Client: What is the target, and how does the starting design sit on it?

Consultant: It is DNA-3-methyladenine glycosylase II from Rhodobacterales. All structures and effects of sequence changes here are computed, not measured.

Target: MEILTIGSMEDIKTAVRLLNVPEFSKIFLLCGPIPLRREPPGFATLFKVVIGQQVSVASAAAIWSRLEDAGLSRQSQVARASIEELAVIGLSRPKIRYAHALSQNLIDYDSLTILPDVEVLDILTQITGIGRWTAQVYALTALGRTDVFPYGDLALQEATRLAFNLPTRPDAKKMSNLAQEWAPWRAVAARLLWAYYKHLKLQKEKI

Starting binder: MEFTEEEIEEMANSEEFILHLLDMVMSGAFDILEDPDLTEEERFEESYEELFDAYYYQLGQSEEDAKLMAYAFIYAYYKNQ

The two are predicted to dock like this:
Amino acid sequence: MEILTIGSMEDIKTAVRLLNVPEFSKIFLLCGPIPLRREPPGFATLFKVVIGQQVSVASAAAIWSRLEDAGLSRQSQVARASIEELAVIGLSRPKIRYAHALSQNLIDYDSLTILPDVEVLDILTQITGIGRWTAQVYALTALGRTDVFPYGDLALQEATRLAFNLPTRPDAKKMSNLAQEWAPWRAVAARLLWAYYKHLKLQKEKI
Amino acid sequence: MEFTEEEIEEMANSEEFILHLLDMVMSGAFDILEDPDLTEEERFEESYEELFDAYYYQLGQSEEDAKLMAYAFIYAYYKNQ
């Protein structure tokens, strides 16, 4: 049995058809091309996800740009960076600790591409500063896994409330339970919900 | 106490916060609030400092709004546990 991945827009279109969920079909038509959200496997992508914890897309991008400009986006450079160098870039105290822990860990990134989702998540979440959300986002983006779902993600939770007309934003447990019906394409469901989220935000900004 | 619990709850349910939450959560997570190496007090303080810096310095919110949005974000975490 081979590891299935999302590698193209055609994979997303096929998954939408197989999901056969009216709300996802409507989102697919409404939002146009759904972002593929693929990233290269490796340290830089995982570190970028860590940088994005608890900040906006704009803030994460600014921090990442400063890391790149300072030559601190690669594993060996981060491993040797002082606390002071990372603090000047703008990493918070916990993220400096996470950056060092990640850069000093001997992760075999190539082996992650062929391991089952459960093993990937188990390996990644043992690293200081990498919780479930960060591991799930890495598996979805860098590894293209079809069935990983970051159910703790607040944007997914709110997008789900709106798409399915729920009375309240579902918590992480409710999201996990709802998403079981979307297997084995839960990562495509996440892409659709993130696209819907962005679409709604852009509509609000026009007003 | 800078803000009442009612003020924090009102911000956390407001359209303004929800729109920022929708934008932020594409890159955000609660990993710091769940860090097992930190005490509950440290989790709050470290998360609050990160969120305040993001709202105030990166997004240009007023000091008062940045504080209230940071509290609202953490409130949203605990409310949906």

This 81-residue minibinder lays a loop across the target's Q53, Q54 and W133. Its second helix meets the target's L154, Y197 and K204, and its third faces the target's R93 and K95.

Client: Is E46L+L59D a favourable change for binding?

Consultant: No, it is predicted to be unfavourable. In binder helix 3, E46 forms a salt bridge with the target's R93 and L59 rests on its S56. The variant swaps charged and greasy character at both sites and has no reliable placement.

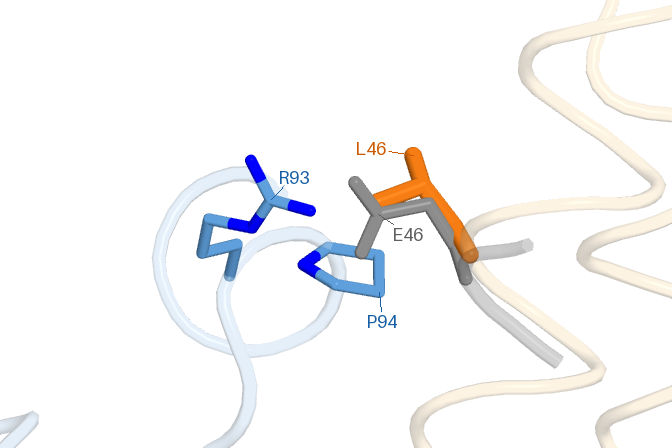
E46L near the target's R93 and P94, with the old side chain gray, the new one orange and target residues blue. In every panel, a dashed line is a polar contact in that particular model; the discussion ignores those that don't recur across predictions.

Client: Does L21I+D35S represent an improvement?

Consultant: No, a large predicted regression, with no dependable pose. Binder L21 touches the target's L154, while loop residue D35 pairs with its R97 and hydrogen-bonds to Y98. Serine lacks the charge, though isoleucine's branching could also matter.

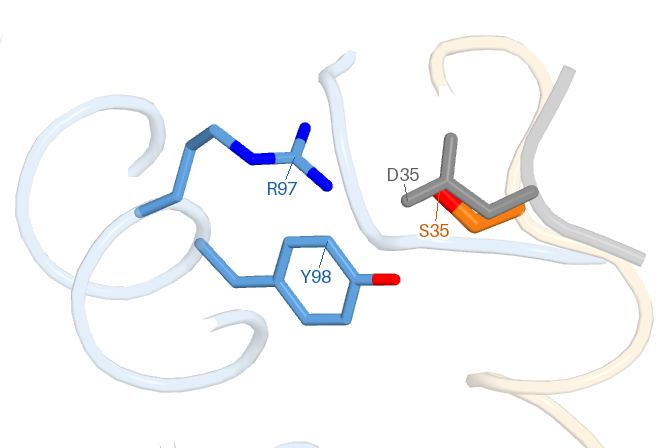
D35S laid onto the earlier pose, beside the target's R97 and Y98.

Client: Would binding be better or worse after M26L+M69L?

Consultant: Better, by prediction, so this becomes the template, the design later changes build on. In the binder's loop, M26 only grazes the target's W133, whereas leucine packs against it. Position 69 has no steady contact either way. A snugger hydrophobic fit at 26 is plausible, but not isolated.

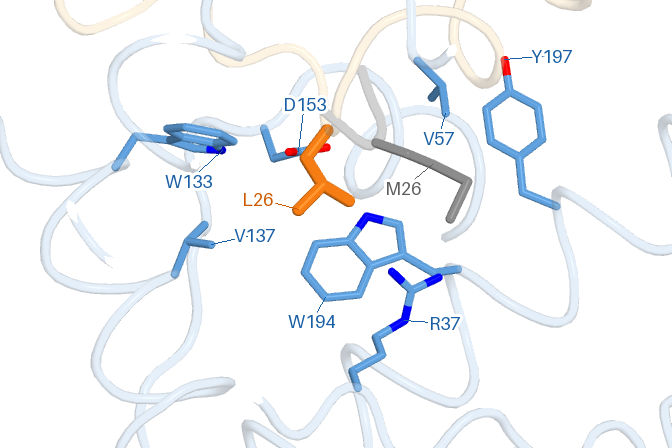
M26L among target residues including R37, W133 and W194.

Client: Is A29H+L33H favourable?

Consultant: No, the prediction is unfavourable. Binder loop position 29 shifts from the target's Q54 to W133, and 33 loses its faint touch on Q54. Binder F30 also leaves the target's W133 and D153, suggesting the histidines rearrange the loop.

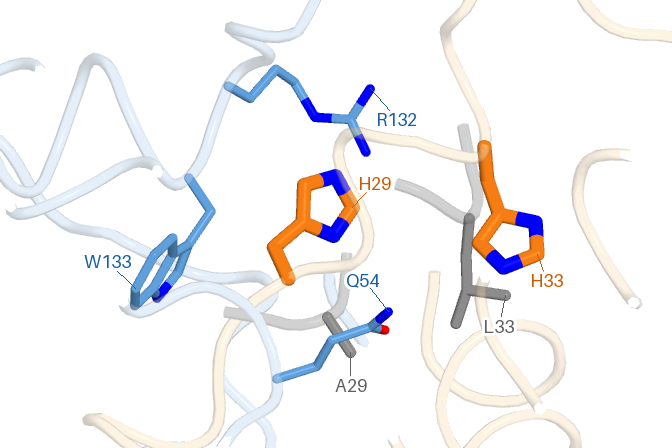
A29H+L33H near the target's Q54, R132 and W133.

Client: Is L22Y+L33I an improvement?

Consultant: No, a steep modelled regression, without a trustworthy pose. Binder L22 lies against the target's Y197, K198 and K201, where tyrosine may be too bulky. L33 hardly reaches the target, but its change could contribute.

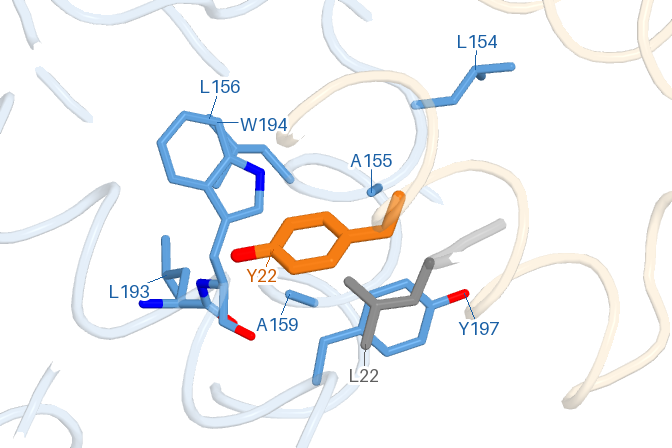
L22Y laid onto the earlier pose, near target residues including L154, W194 and Y197.

Client: Better or worse after L22M+A29F?

Consultant: Worse, the prediction says. Binder M22 keeps the target's Y197 but trades K198 and K201 for W194. F29 touches the target's Q54 just as alanine does, so its ring finds no new partner.

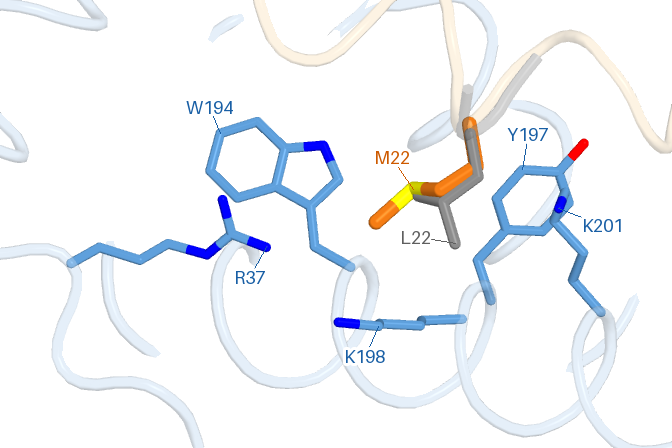
L22M near target residues including W194, Y197 and K201.

Client: Is L22V+D31I a favourable change?

Consultant: No, it is predicted to be very unfavourable, and its placement is uncertain. Binder D31 hydrogen-bonds to the target's T134 and the backbone of G131, W133 and T134. Isoleucine's side chain cannot do that, and valine shortens the reach of position 22.

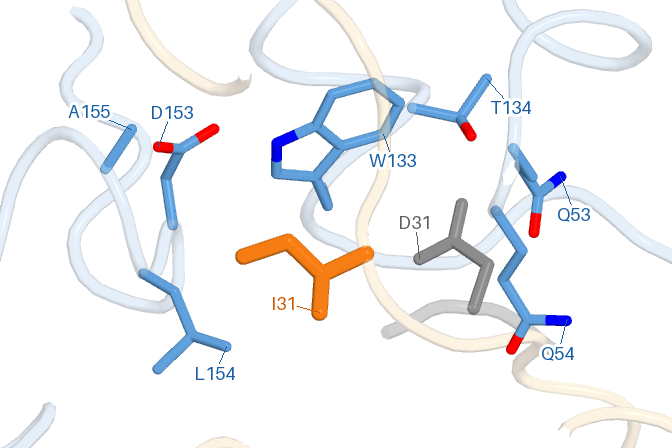
D31I laid onto the earlier pose, near target residues including Q53, W133 and T134.

Client: Does S27I+D35N improve binding?

Consultant: No, it regresses sharply in the model, with no convincing pose. Binder S27 skims the target's D153 and L154, perhaps leaving little room for isoleucine. Asparagine at 35 keeps aspartate's shape but cannot form the salt bridge to the target's R97.

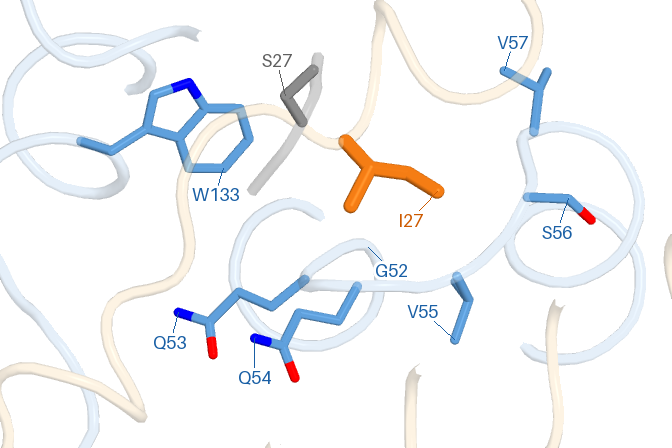
S27I near target residues including G52, Q54 and W133.

Client: Would L22M+V25N bind better or worse?

Consultant: Better, as modelled, and it is the new template. Binder N25 keeps valine's contacts with the target's G52, V55 and V57, adds A60, and hydrogen-bonds to G52's backbone. M22 keeps leucine's partners. The amide seems to satisfy a backbone group that valine cannot, although the changes come together.

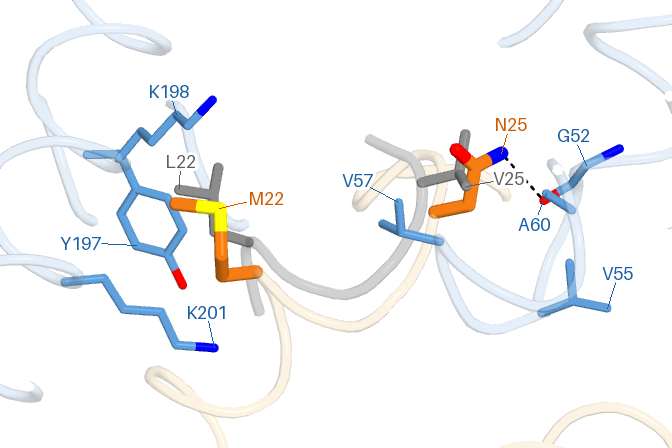
V25N+L22M beside target residues including G52, V55, Y197 and K201.

Client: Is I18F+A54L favourable?

Consultant: No, the prediction is strongly unfavourable and gives no firm pose. Binder I18 fits against the target's E158, R169 and Y197, which a ring might crowd. Binder A54, against the target's V55, grows too.

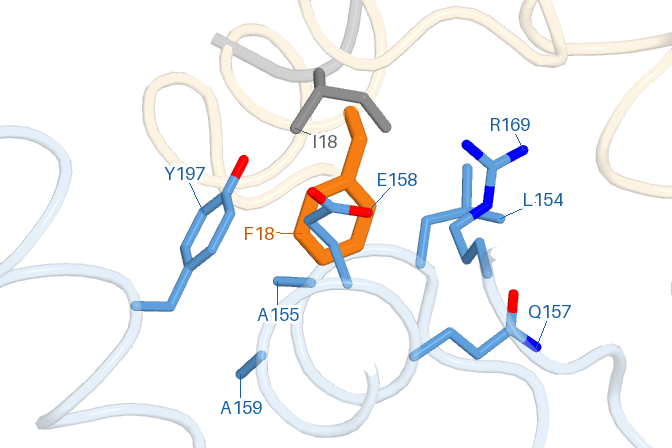
I18F laid onto the earlier pose, near target residues including E158, R169 and Y197.

Client: Does H20R+A76L represent an improvement?

Consultant: Yes, a predicted improvement, and the template takes both changes. Binder position 20 has no steady contact before or after. In helix 4, L76 meets the target's L154 as alanine does, perhaps covering more of it, and binder M22 gains the target's L200. The contacts don't settle which change helps.

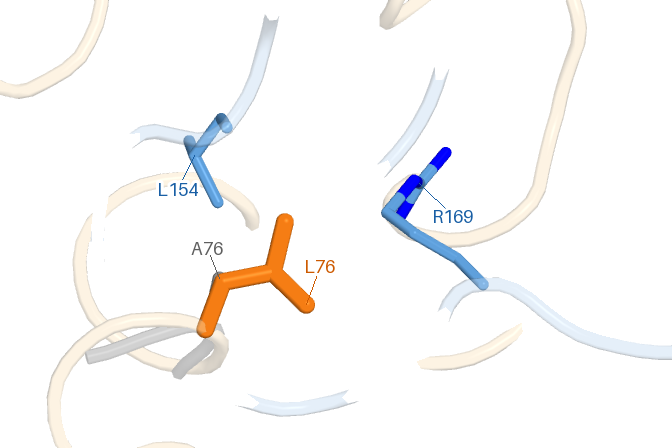
A76L beside the target's L154 and R169.

Client: Better or worse after D35L+E46Y?

Consultant: Much worse, by prediction. Binder D35 and E46 both pair with the target's R97 in the template. L35 still touches the target's Y98 and Y46 its P94, but both salt bridges and the hydrogen bond to Y98 vanish. Packing apparently cannot replace them.

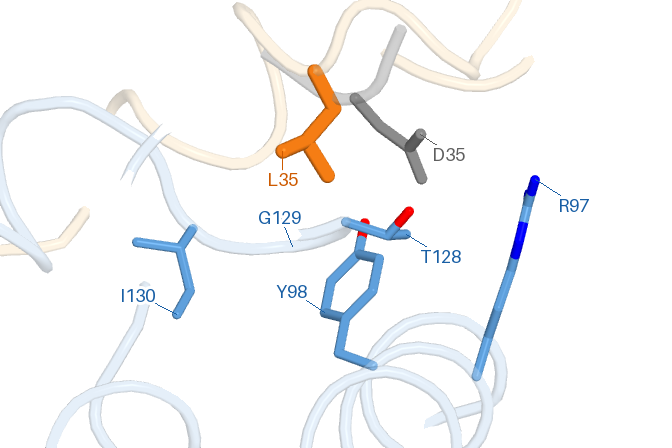
D35L near target residues including R97, Y98 and G129.

Client: Is M24V+A54L a favourable change?

Consultant: It is predicted to be neutral, so the template stays. Binder V24 keeps the target's Q54 but loses V55, while binder L54 spreads from V55 onto Q54 and S56. One side chain may fill the space the other vacates.

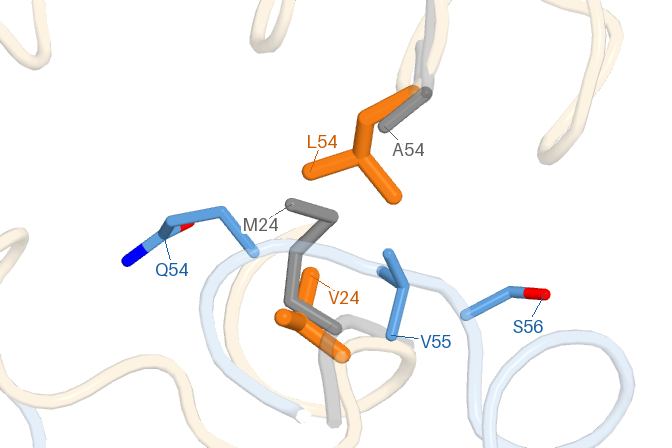
M24V+A54L against the target's Q54, V55 and S56.

Client: Is L19T+A54L an improvement?

Consultant: No, a large computed regression. Binder L19 lies along the target's K204, which the shorter, polar threonine scarcely reaches. Binder L54 now leaves the target's V55 and only brushes Q54, so its fit seems to depend on the accompanying change.

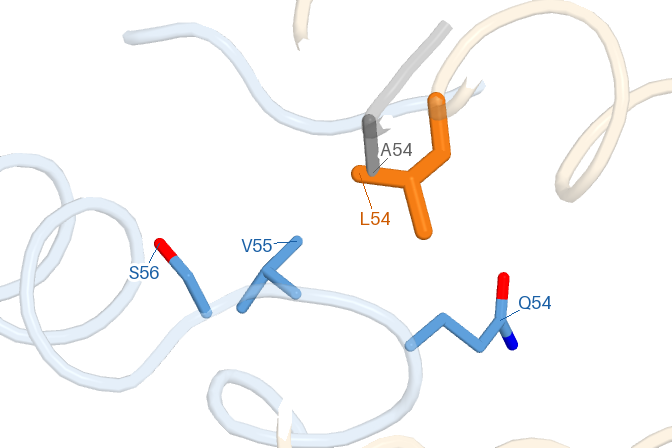
A54L near the target's Q54, V55 and S56.

Client: Would D23M+G28V bind better or worse?

Consultant: Far worse, the model suggests, with no settled pose. Methionine removes binder D23's salt bridge to the target's K201. Binder G28 sits near the target's W133 and D153, where valine could crowd or stiffen the loop.

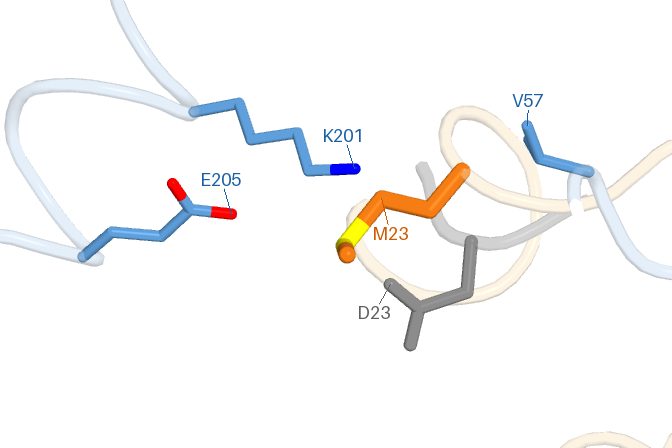
D23M laid onto the earlier pose, near the target's V57, K201 and E205.

Client: Is D31T+E50N favourable?

Consultant: No, it is expected to be highly unfavourable. Binder T31 keeps a hydrogen bond to the target's Q53 but loses those to T134 and G131's backbone. Binder N50 bonds to the target's Q54, giving up S92 and the K95 salt bridge. Neutral polar groups seem poor substitutes for these acids.

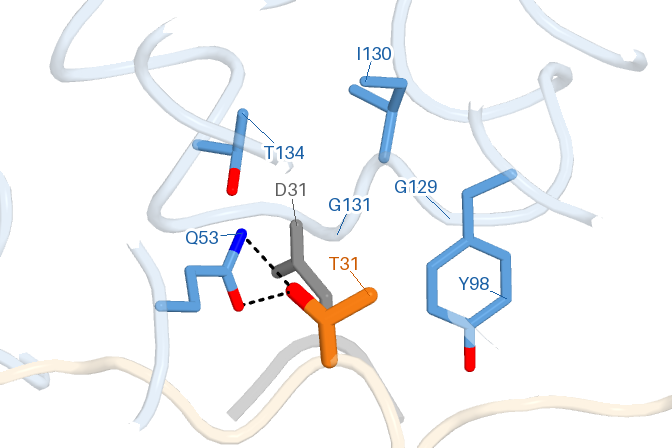
D31T among target residues including Q53, G131 and T134.

Client: Does I32G+L51M improve binding?

Consultant: No, it is a predicted regression. Binder I32 rests on the target's P94 and Y98, and glycine, having no side chain, leaves that patch largely bare. Binder M51 retains leucine's contact with the target's Q54.

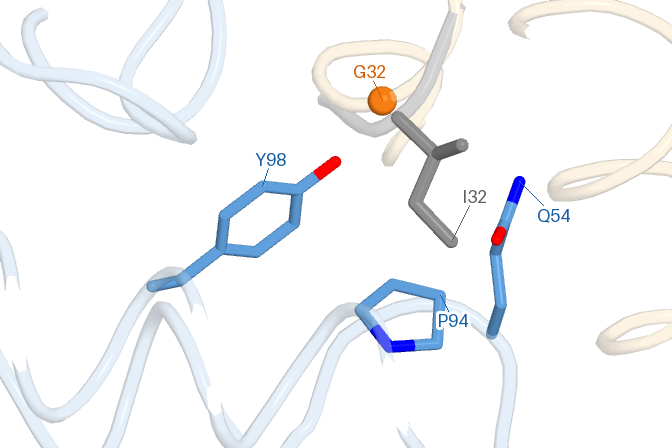
I32G near the target's Q54, P94 and Y98.

Client: Which design is best overall?

Consultant: The one carrying H20R+L22M+V25N+M26L+M69L+A76L. It is predicted to bind far better than the start, with a confidently modelled interface.

Final binder: MEFTEEEIEEMANSEEFILRLMDMNLSGAFDILEDPDLTEEERFEESYEELFDAYYYQLGQSEEDAKLLAYAFIYLYYKNQ

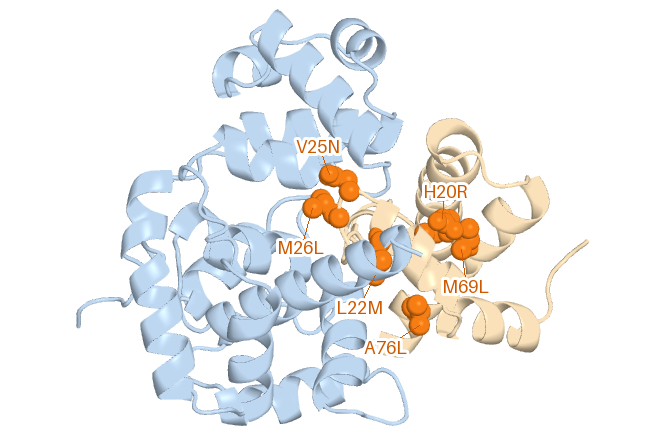
The final complex, target pale blue and binder pale orange, with side chains that differ from the start as orange spheres.

Client: What does this target want from a binder?

Consultant: With the caveat that every change comes paired, the predictions favour acids at binder 23 for the target's K201, at 35 and 46 for R97, and at 50 for K95. They also favour aspartate at 31, bonding to the target's T134 and G131 backbone, and asparagine at 25 for its G52 backbone.

Elsewhere they favour moderately sized hydrophobic side chains: binder I18 on the target's E158 and R169, L19 on K204, M22 on Y197, L26 on W133, I32 on P94 and Y98, and L21 and L76 on L154. They disfavour neutralising the acids, trimming binder 19 or 32, rings at 18, 22 or 29, and branched side chains at 27 or 28.